Refining an antibody Fv against precorrin-2 dehydrogenase

The target, precorrin-2 dehydrogenase from Agrilactobacillus: MKTYPVALKISGYQVLIVGGGRVALRKVRGLQDTGAHITVVAPVIKAEILPLVQQVEQREFQFRDLLDKDMVFCCTNSLQLNQRIARSANGDQLVNNTSAHEDSNFYNYAVLVEEELNILIGSEGHHIRATKALKEELKAYFQDKRR

The starting antibody Fv: VH: QVQLVQSGAEVKKPGSSVKVSCKASGGTINTHKISWVRQAPGQGLEWMGWISLLYGKTNYAQKFQGRVIITADESSNTAYMELNSLKSEDTAVYYCAKEEDEFDPNKPPGLSEYRVIWGQGTMVTVSS VL: DIVLTQTPLSLPVSLGDQASISCRSSQSLKHGFFPDNLHWYLQKPGQSPKLLIYKASNRASGVPDRFSGSGSGTDFTLKISRVEAEDLGVYFCSQDTRTPPYTFGAGTKLELK

Backbone model:
């Protein structure tokens, strides 16, 4: 099923990130300056995440953490836990299971900012390496063109 | 096909307690929420609270805080509502209701099919 | 608490008429781009409530096309394009936003003239 690319205004959203590693950090960085309220839940959380979020729960995930969240990223090292979290959400939640695109109802795009424009590159999770490579090629192209 | 079957009608004296049961079949009570709603004769519906075994949490309307205890037993697939210190104004039909609004990765958020399954109701009469 | 005000409280009709019922919320039910958690029920005498419309405008499974819901924020409307005998009863709006408690309108009795 095809997706429809959009830009969402998420100021005031309650965003839950379950996980405290490199994937979680990447998601947290992408959420900066959106006005979202970011909660991170994990037993171990990278130090770089701490200054970037509004609430930190240094413990294991509990299903009550899903209550009243608008957007959920399942970013743990456990495929099974990520699946259980995603499938325990309700129909009013945006869910991204970073380990299984089939359990996600939204995806992030790779973003390249060029002057006042956003260049968005995505494959709905099907061609992640190709998407990353194209982003780097375009980034190099624009840097070279400015010289 | 989830069905909710409630315990039978009860007649109670003021100051006593009542405990109404709500047994699920065709599905589990280990769900997001099971609500209790009452309706006095000729009146509208009044939400009392919910329990979620999934969330490990209960939530009570402030009006009933301190008088209502909502519990559930996963092994018997049954939820319970206990109302203490009964008064004549507690005379009502008491309903349990199970919400079904689960995440569907193939549907936009908020467009998943939402369903509410109601028990048949339990008449509780409080009289001297 | 969010108060839901229904109008009219009594709606006499003839079979085949259009019917329109209003539900006004004391607070906006909007939450970003998500559908408003405003629902419509029909309760017939001696029966449990039956869900007709969920999230403002979505017909529940098995509900005839003559029922439609509309509105957003604070103002919501249920319409019945051609009233049939089985449509008679009391209609309630309800909300179950993330701000407890859940609340209901006082009801609108749809009855024959």
């Amino acid at each position: 099923m095809k997706t429809y690319p959009v830009a969402l205004k998420i100021s005031g959203y309650q965003v839950l990130i379950v996980g405290g590693g490199r994937v979680a950090l990447r998601k947290v960085r992408g959420l900066q300056d959106t006005g979202a309220h970011i909660t991170v839940v994990a037993p171990v959380i990278k130090a770089e995440i701490l200054p970037l979020v509004q609430q930190v729960e240094q413990r294991e995930f509990q299903f009550r953490d899903l209550l009243d969240k608008d957007m959920v990223f399942c970013c743990t090292n456990s495929l099974q836990l990520n699946q259980r979290i995603a499938r325990s959400a309700n129909g009013d939640q945006l869910v991204n299971n970073t380990s299984a695109h089939e359990d996600s109802n939204f995806y992030n795009y790779a973003v390249l900012v060029e002057e006042e424009l956003n260049i968005l590159i995505g494959s709905e999770g099907h061609h992640i390496r190709a998407t990353k490579a194209l982003k780097e090629e375009l980034k190099a192209y624009f840097q070279d063109k400015r010289r | 096909q989830v069905q909710l079957v409630q315990s039978g009608a009860e007649v109670k004296k003021p100051g006593s307690s009542v405990k109404v049961s709500c047994k699920a079949s065709g599905g589990t009570i280990n769900t997001h929420k099971i609500s209790w709603v009452r309706q006095a004769p000729g009146q509208g519906l009044e939400w009392m609270g919910w329990i979620s075994l999934l969330y490990g949490k209960t939530n009570y309307a402030q009006k009933f805080q301190g008088r209502v205890i909502i519990t559930a037993d996963e092994s018997s697939n049954t939820a319970y509502m206990e109302l203490n210190s009964l008064k004549s104004e507690d005379t009502a039909v008491y309903y349990c209701a199970k919400e079904e609004d689960e995440f569907d990765p193939n549907k936009p958020p908020g467009l998943s099919e939402y369903r509410v399954i109601w028990g048949q109701g339990t008449m509780v009469t409080v009289s001297s | 608490d969010i108060v839901l005000t229904q109008t009219p409280l009594s709606l006499p009709v003839s079979l085949g008429d259009q019917a329109s019922i209003s539900c006004r919320s004391s607070q906006s039910l909007k939450h970003g781009f998500f559908p408003d958690n405003l629902h419509w029920y029909l309760q017939k005498p001696g029966q449990s409530p039956k869900l007709l419309i969920y999230k403002a405008s979505n017909r529940a499974s098995g509900v005839p096309d003559r029922f439609s819901g509309s509105g957003s924020g604070t103002d919501f409307t249920l319409k019945i394009s051609r009233v049939e005998a089985e449509d008679l009863g009391v209609y309630f709006c309800s909300q179950d936003t993330r701000t407890p408690p859940y609340t209901f309108g006082a009801g609108t009795k749809l009855e024959l003239k």

Binder residues carry H: for the heavy chain or L: for the light chain, numbered sequentially along each; target residues have no prefix. All structures and binding outcomes here come from prediction, not from laboratory measurement.

The site is largely loops. CDR-H2 lies against target Phe63, Arg64 and Leu67, while CDR-H3 follows the backbone from Ala89 to Gly91 and reaches Asp103 to Asn105. The light chain meets the acidic Asp68, Asp70 and Asp92 and a hydrophobic patch of Leu8, Tyr13 and Leu94. Each candidate is built on the current lead, initially the starting design, and compared with it.

1. The first candidate is L:H31Y + L:F34W. L:His31 hydrogen-bonds to Asp70, and L:Phe34 rests against Tyr13, Asp70, Asp92 and Leu94. The pair ranks far worse. The model cannot place it reliably, so its contacts are unknown. The larger rings may crowd the site, but neither change can be blamed alone.

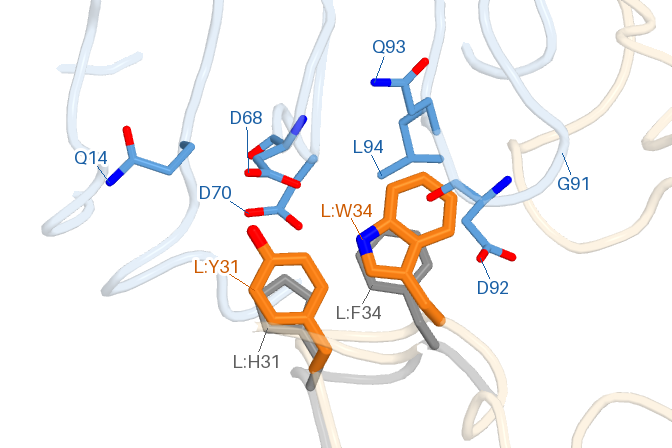
L:H31Y + L:F34W overlaid on the lead's pose near Asp70, Asp92 and Leu94, with old side chains gray, new ones orange and target residues blue. In every panel, a dashed line is a polar contact in that particular model; a bond that most other predictions lack is treated as absent in the text.

2. L:R98H replaces an arginine that forms a salt bridge with Asp70 and hydrogen-bonds to the backbone of Asp68 and Lys69. This candidate is expected to be a much weaker binder. No dependable pose emerges; histidine, shorter and mostly neutral, probably cannot serve this acidic loop.

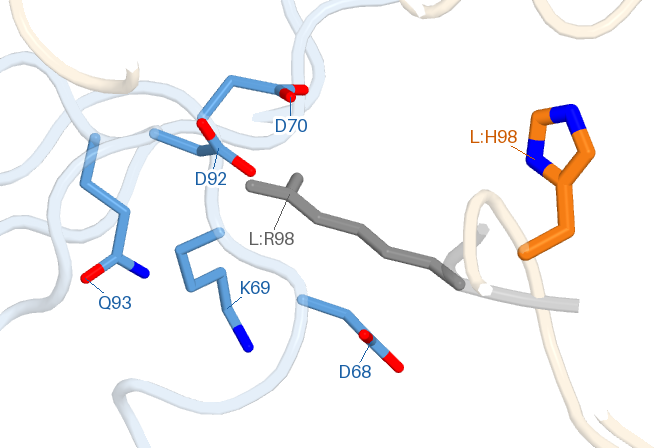
L:R98H overlaid on the lead's pose beside Asp68, Lys69 and Asp70.

3. In H:G56E + H:K57L, the original glycine only grazes Arg64 and the lysine lies against Leu67. The candidate ranks higher and becomes the current lead. H:Glu56 and H:Tyr55 each gain a backbone hydrogen bond with Arg64, and H:Leu57 packs against it. Making the loop less positive plausibly suits this arginine, though the two changes are not separated.

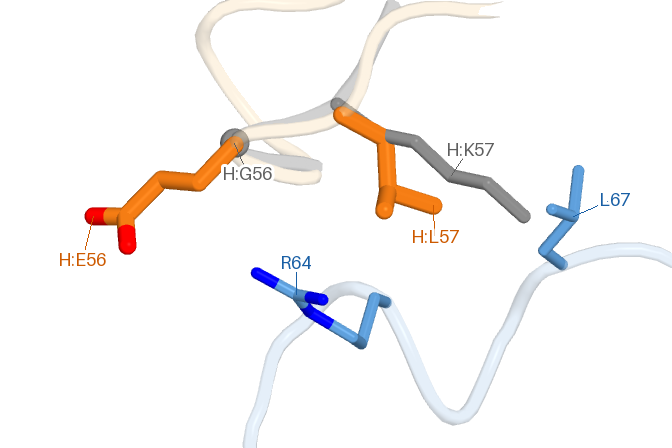
H:G56E + H:K57L with Arg64 and Leu67.

4. L:G32H adds a side chain where glycine hardly meets Tyr13. It is predicted to diminish binding. The histidine hydrogen-bonds to the Gly12 backbone and touches Gly12 and Tyr13, so the contacts do not explain the loss. The loop may need glycine's flexibility.

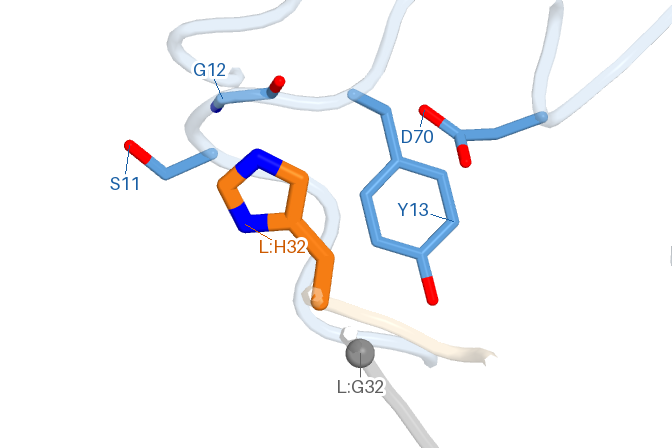
L:G32H near Gly12 and Tyr13.

5. H:D101E lengthens a residue that shares a backbone-to-backbone hydrogen bond with Gly91 and sits near the like-charged Asp92. The ranking is about the same, and the lead stays. Glutamate contacts Gly91 without that bond, and L:His31 gains packing on Asp70. The negative charge remains beside Asp92, so any repulsion presumably persists.

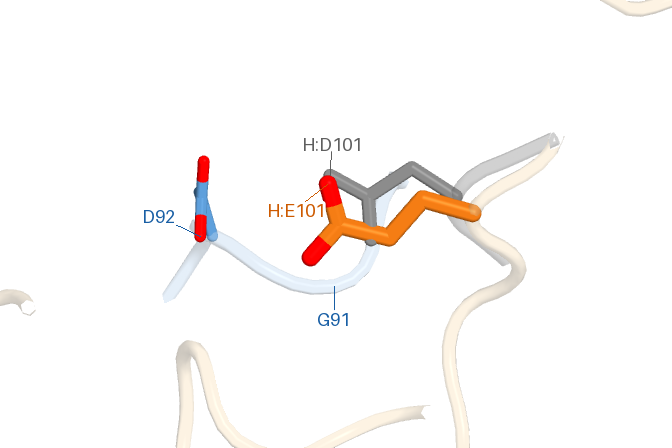
H:D101E beside Gly91 and Asp92.

6. Next comes H:P105Y + L:R98K. The proline touches Asp103, while the arginine now bridges both Asp68 and Asp70. The combination is computed to be highly unfavorable. Tyrosine gains hydrogen bonds to the Ala86 and Asp103 backbones, but nearby H:Phe103 loses its backbone bond to Ala89 and its contact with Asp103. Lysine keeps only the Asp70 salt bridge. A shifted CDR-H3, weaker charge pairing or both could be responsible.

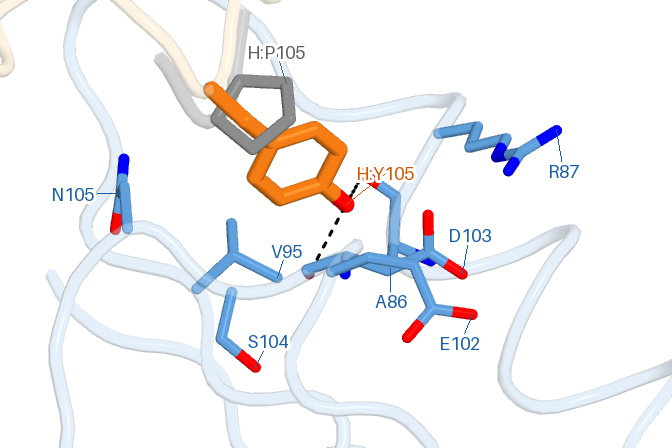
The H:P105Y change among Ala86, Asp103, Ser104 and Asn105.

7. H:Y55A removes a ring that lies across Phe63, Arg64 and Leu67, at a position with a backbone hydrogen bond to Arg64. The candidate ranks far lower. Alanine touches only Arg64, and the light chain loses the L:Phe33 contact with Leu94 and the L:Arg98 bridge to Asp68. The ring likely steadies the whole pose as well as covering hydrophobic surface.

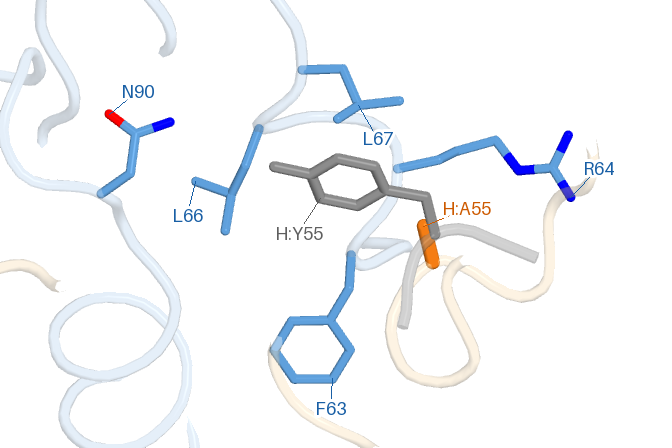
H:Y55A facing Phe63, Arg64 and Leu67.

8. L:R98Q puts a neutral amide in place of the arginine that pairs with Asp68 and Asp70. A weaker binder is expected. Glutamine still touches Asp68 but makes neither salt bridge nor the backbone hydrogen bond. Together with the histidine result, this suggests that the position needs a long, positive side chain.

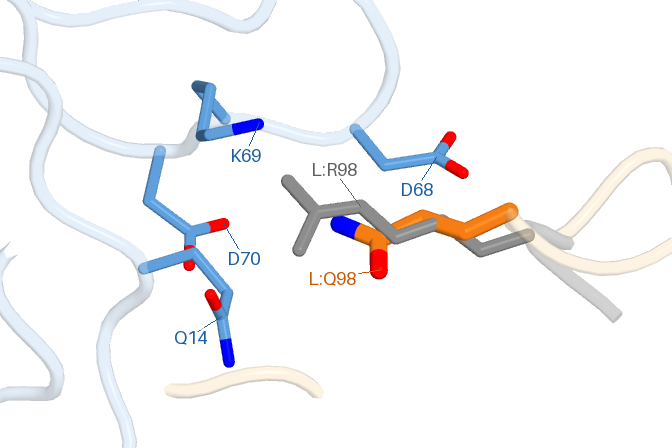
L:R98Q next to Asp68, Lys69 and Asp70.

9. L:F33I exchanges the ring that contacts Leu8, Tyr13 and Leu94 for a branched aliphatic group. It is predicted to boost binding and is carried forward. L:Ile33 keeps the Leu94 contact and gains a backbone hydrogen bond with Tyr13, while L:His31 gains packing on Asp70 and L:Phe34 on Gln93. A smaller hydrophobic residue may let CDR-L1 settle closer.

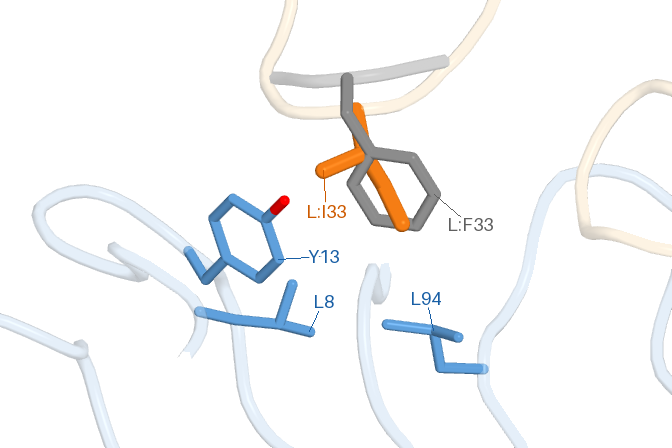
L:F33I with Leu8, Tyr13 and Leu94.

10. L:F34L makes a similar exchange next door, where phenylalanine touches Tyr13, Asp70, Asp92, Gln93 and Leu94. This candidate ranks worse. Leucine reaches only Asp92, L:Ile33 loses its hold on Tyr13 and Leu94, and L:His31 no longer packs on Asp70. The broad ring appears to support its neighbors in the loop.

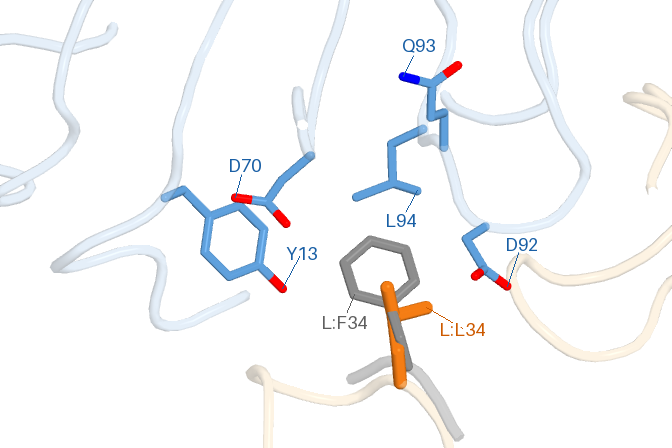
L:F34L amid Tyr13, Asp70, Asp92, Gln93 and Leu94.

11. H:L54F + H:Y55G enlarges the leucine touching Phe63 and strips away the tyrosine spanning Phe63, Arg64 and Leu67. The result is computed to be strongly unfavorable. Its pose is too uncertain to read. Losing the tyrosine may be enough, given the alanine result, so the effect of H:Phe54 remains unknown.

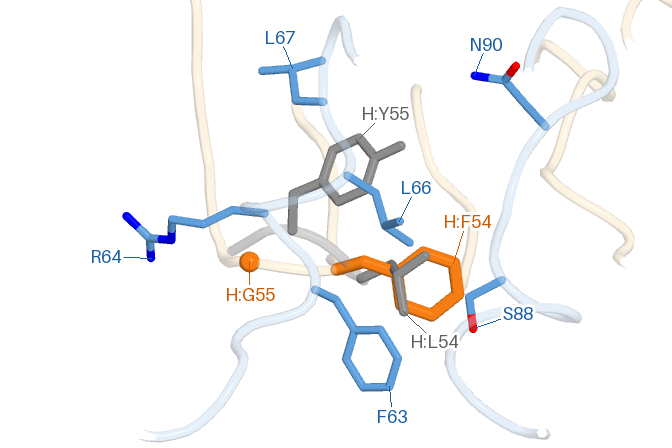
H:L54F + H:Y55G overlaid on the lead's pose near Phe63, Arg64 and Leu67.

12. L:N37R alters an asparagine that only just reaches Asp92. The candidate is expected to be a stronger binder and takes over as the current lead. Arginine forms a salt bridge with Asp92, which L:Lys55 also engages. Its reach and charge seem to outweigh a lost contact between L:Phe34 and Tyr13.

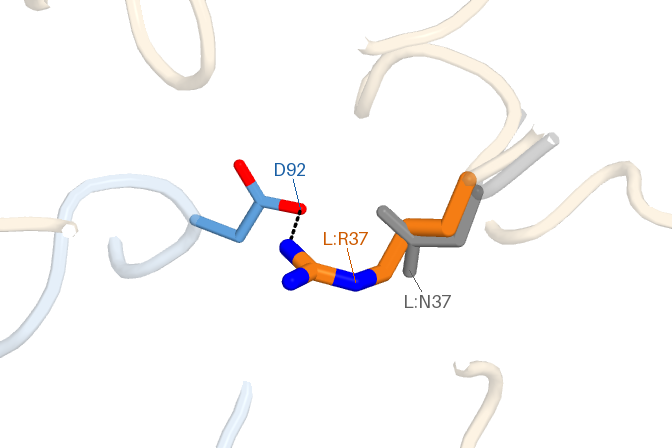
L:N37R with Asp92.

13. L:I33V shortens the isoleucine, which in this lead touches Leu8 and Leu94 and has a backbone hydrogen bond with Tyr13. Predicted binding is essentially unchanged, so isoleucine is retained. Valine gives up Leu94 but preserves the other two interactions, suggesting that either compact side chain fits.

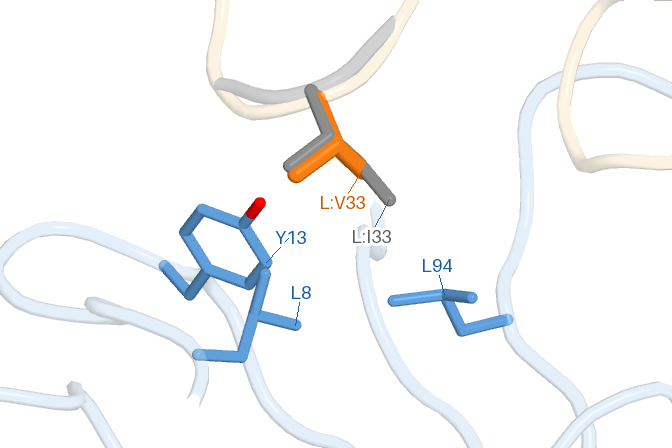
L:I33V beside Leu8, Tyr13 and Leu94.

14. H:K33W + H:L57D changes a lysine that skims Leu67 and the leucine resting on Arg64. The pair ranks much lower. Both new residues touch Leu67, and H:His32 gains contacts from Ser88 to Asn90. However, H:Leu54 leaves Phe63, and the hydrogen bonds from H:Tyr55 to Arg64 and L:His31 to Asp70 disappear. Tryptophan's bulk or aspartate's charge beside a hydrophobic residue may unsettle the pose.

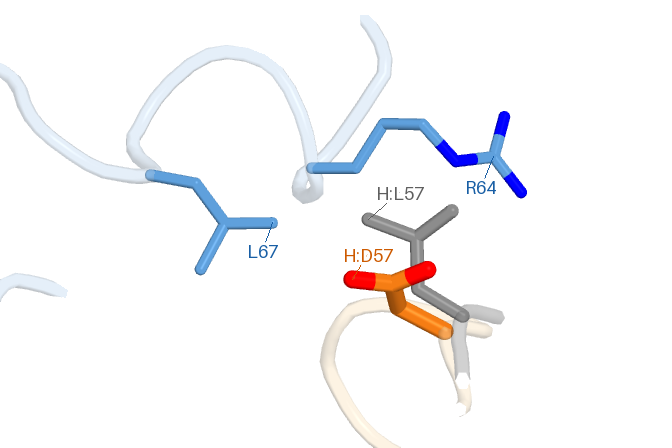
The H:L57D change near Arg64 and Leu67.

15. H:Y55D + H:D101T replaces the tyrosine covering Phe63, Arg64 and Leu67, along with the aspartate whose backbone bonds to Gly91. It is predicted to diminish binding sharply. H:Asp55 hydrogen-bonds to the Arg64 backbone but abandons Phe63 and Leu67, and H:Thr101 touches Asn90 instead of Gly91. H:Glu56 and H:Phe103 also lose their backbone bonds. The missing ring is again a likely cause, although threonine's share is unresolved.

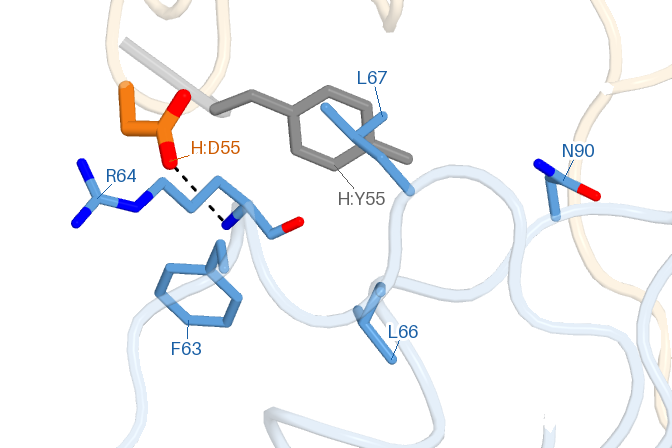
The H:Y55D change with Phe63, Arg64 and Leu67.

16. L:R37S puts a small polar residue in place of the arginine paired with Asp92. The candidate ranks lower, and arginine stays. Serine scarcely contacts Asp92, much like the original asparagine, which supports the salt bridge as the source of arginine's advantage.

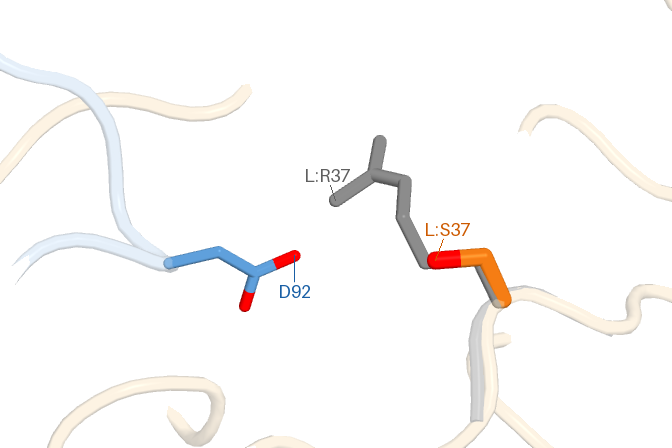
L:R37S with Asp92.

The best design overall is candidate 12, which carries H:G56E + H:K57L + L:F33I + L:N37R. It ranks far better than the starting design, and its interface is predicted with confidence.

Its sequence: VH: QVQLVQSGAEVKKPGSSVKVSCKASGGTINTHKISWVRQAPGQGLEWMGWISLLYELTNYAQKFQGRVIITADESSNTAYMELNSLKSEDTAVYYCAKEEDEFDPNKPPGLSEYRVIWGQGTMVTVSS VL: DIVLTQTPLSLPVSLGDQASISCRSSQSLKHGIFPDRLHWYLQKPGQSPKLLIYKASNRASGVPDRFSGSGSGTDFTLKISRVEAEDLGVYFCSQDTRTPPYTFGAGTKLELK

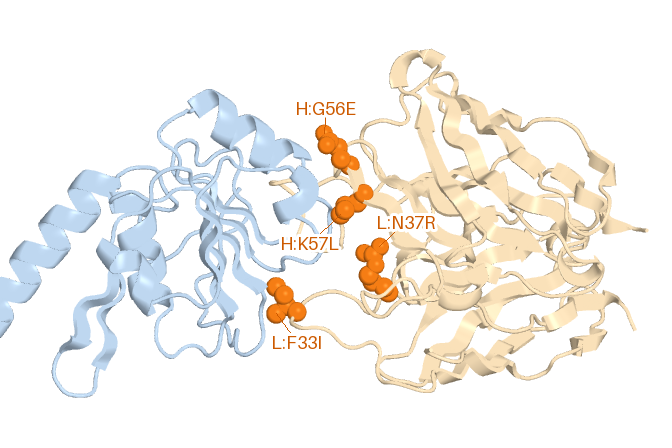
The whole final complex, with the target pale blue, the binder pale orange and the side chains that differ from the start as orange spheres.

Against this target, the predictions favor long, positive side chains facing the aspartates: L:Arg98 for Asp68 and Asp70, and L:Arg37 alongside L:Lys55 for Asp92. They favor aromatic rings at H:Tyr55, over Phe63, Arg64 and Leu67, and at L:Phe34, over Asp70 and Asp92 to Leu94. Position L:33 prefers a compact hydrophobic residue, isoleucine or valine, and H:Glu56 with H:Leu57 suits Arg64 as a pair. In CDR-H3, H:Phe103 and H:Gly110 make backbone bonds with Ala89 and Gly91, though neither position is varied here.

The predictions argue against removing those two rings, neutralizing either arginine or replacing L:Gly32 with histidine. They also caution against chasing new contacts with bulky residues, since several candidates that gain local interactions rank lower, often while losing established ones elsewhere.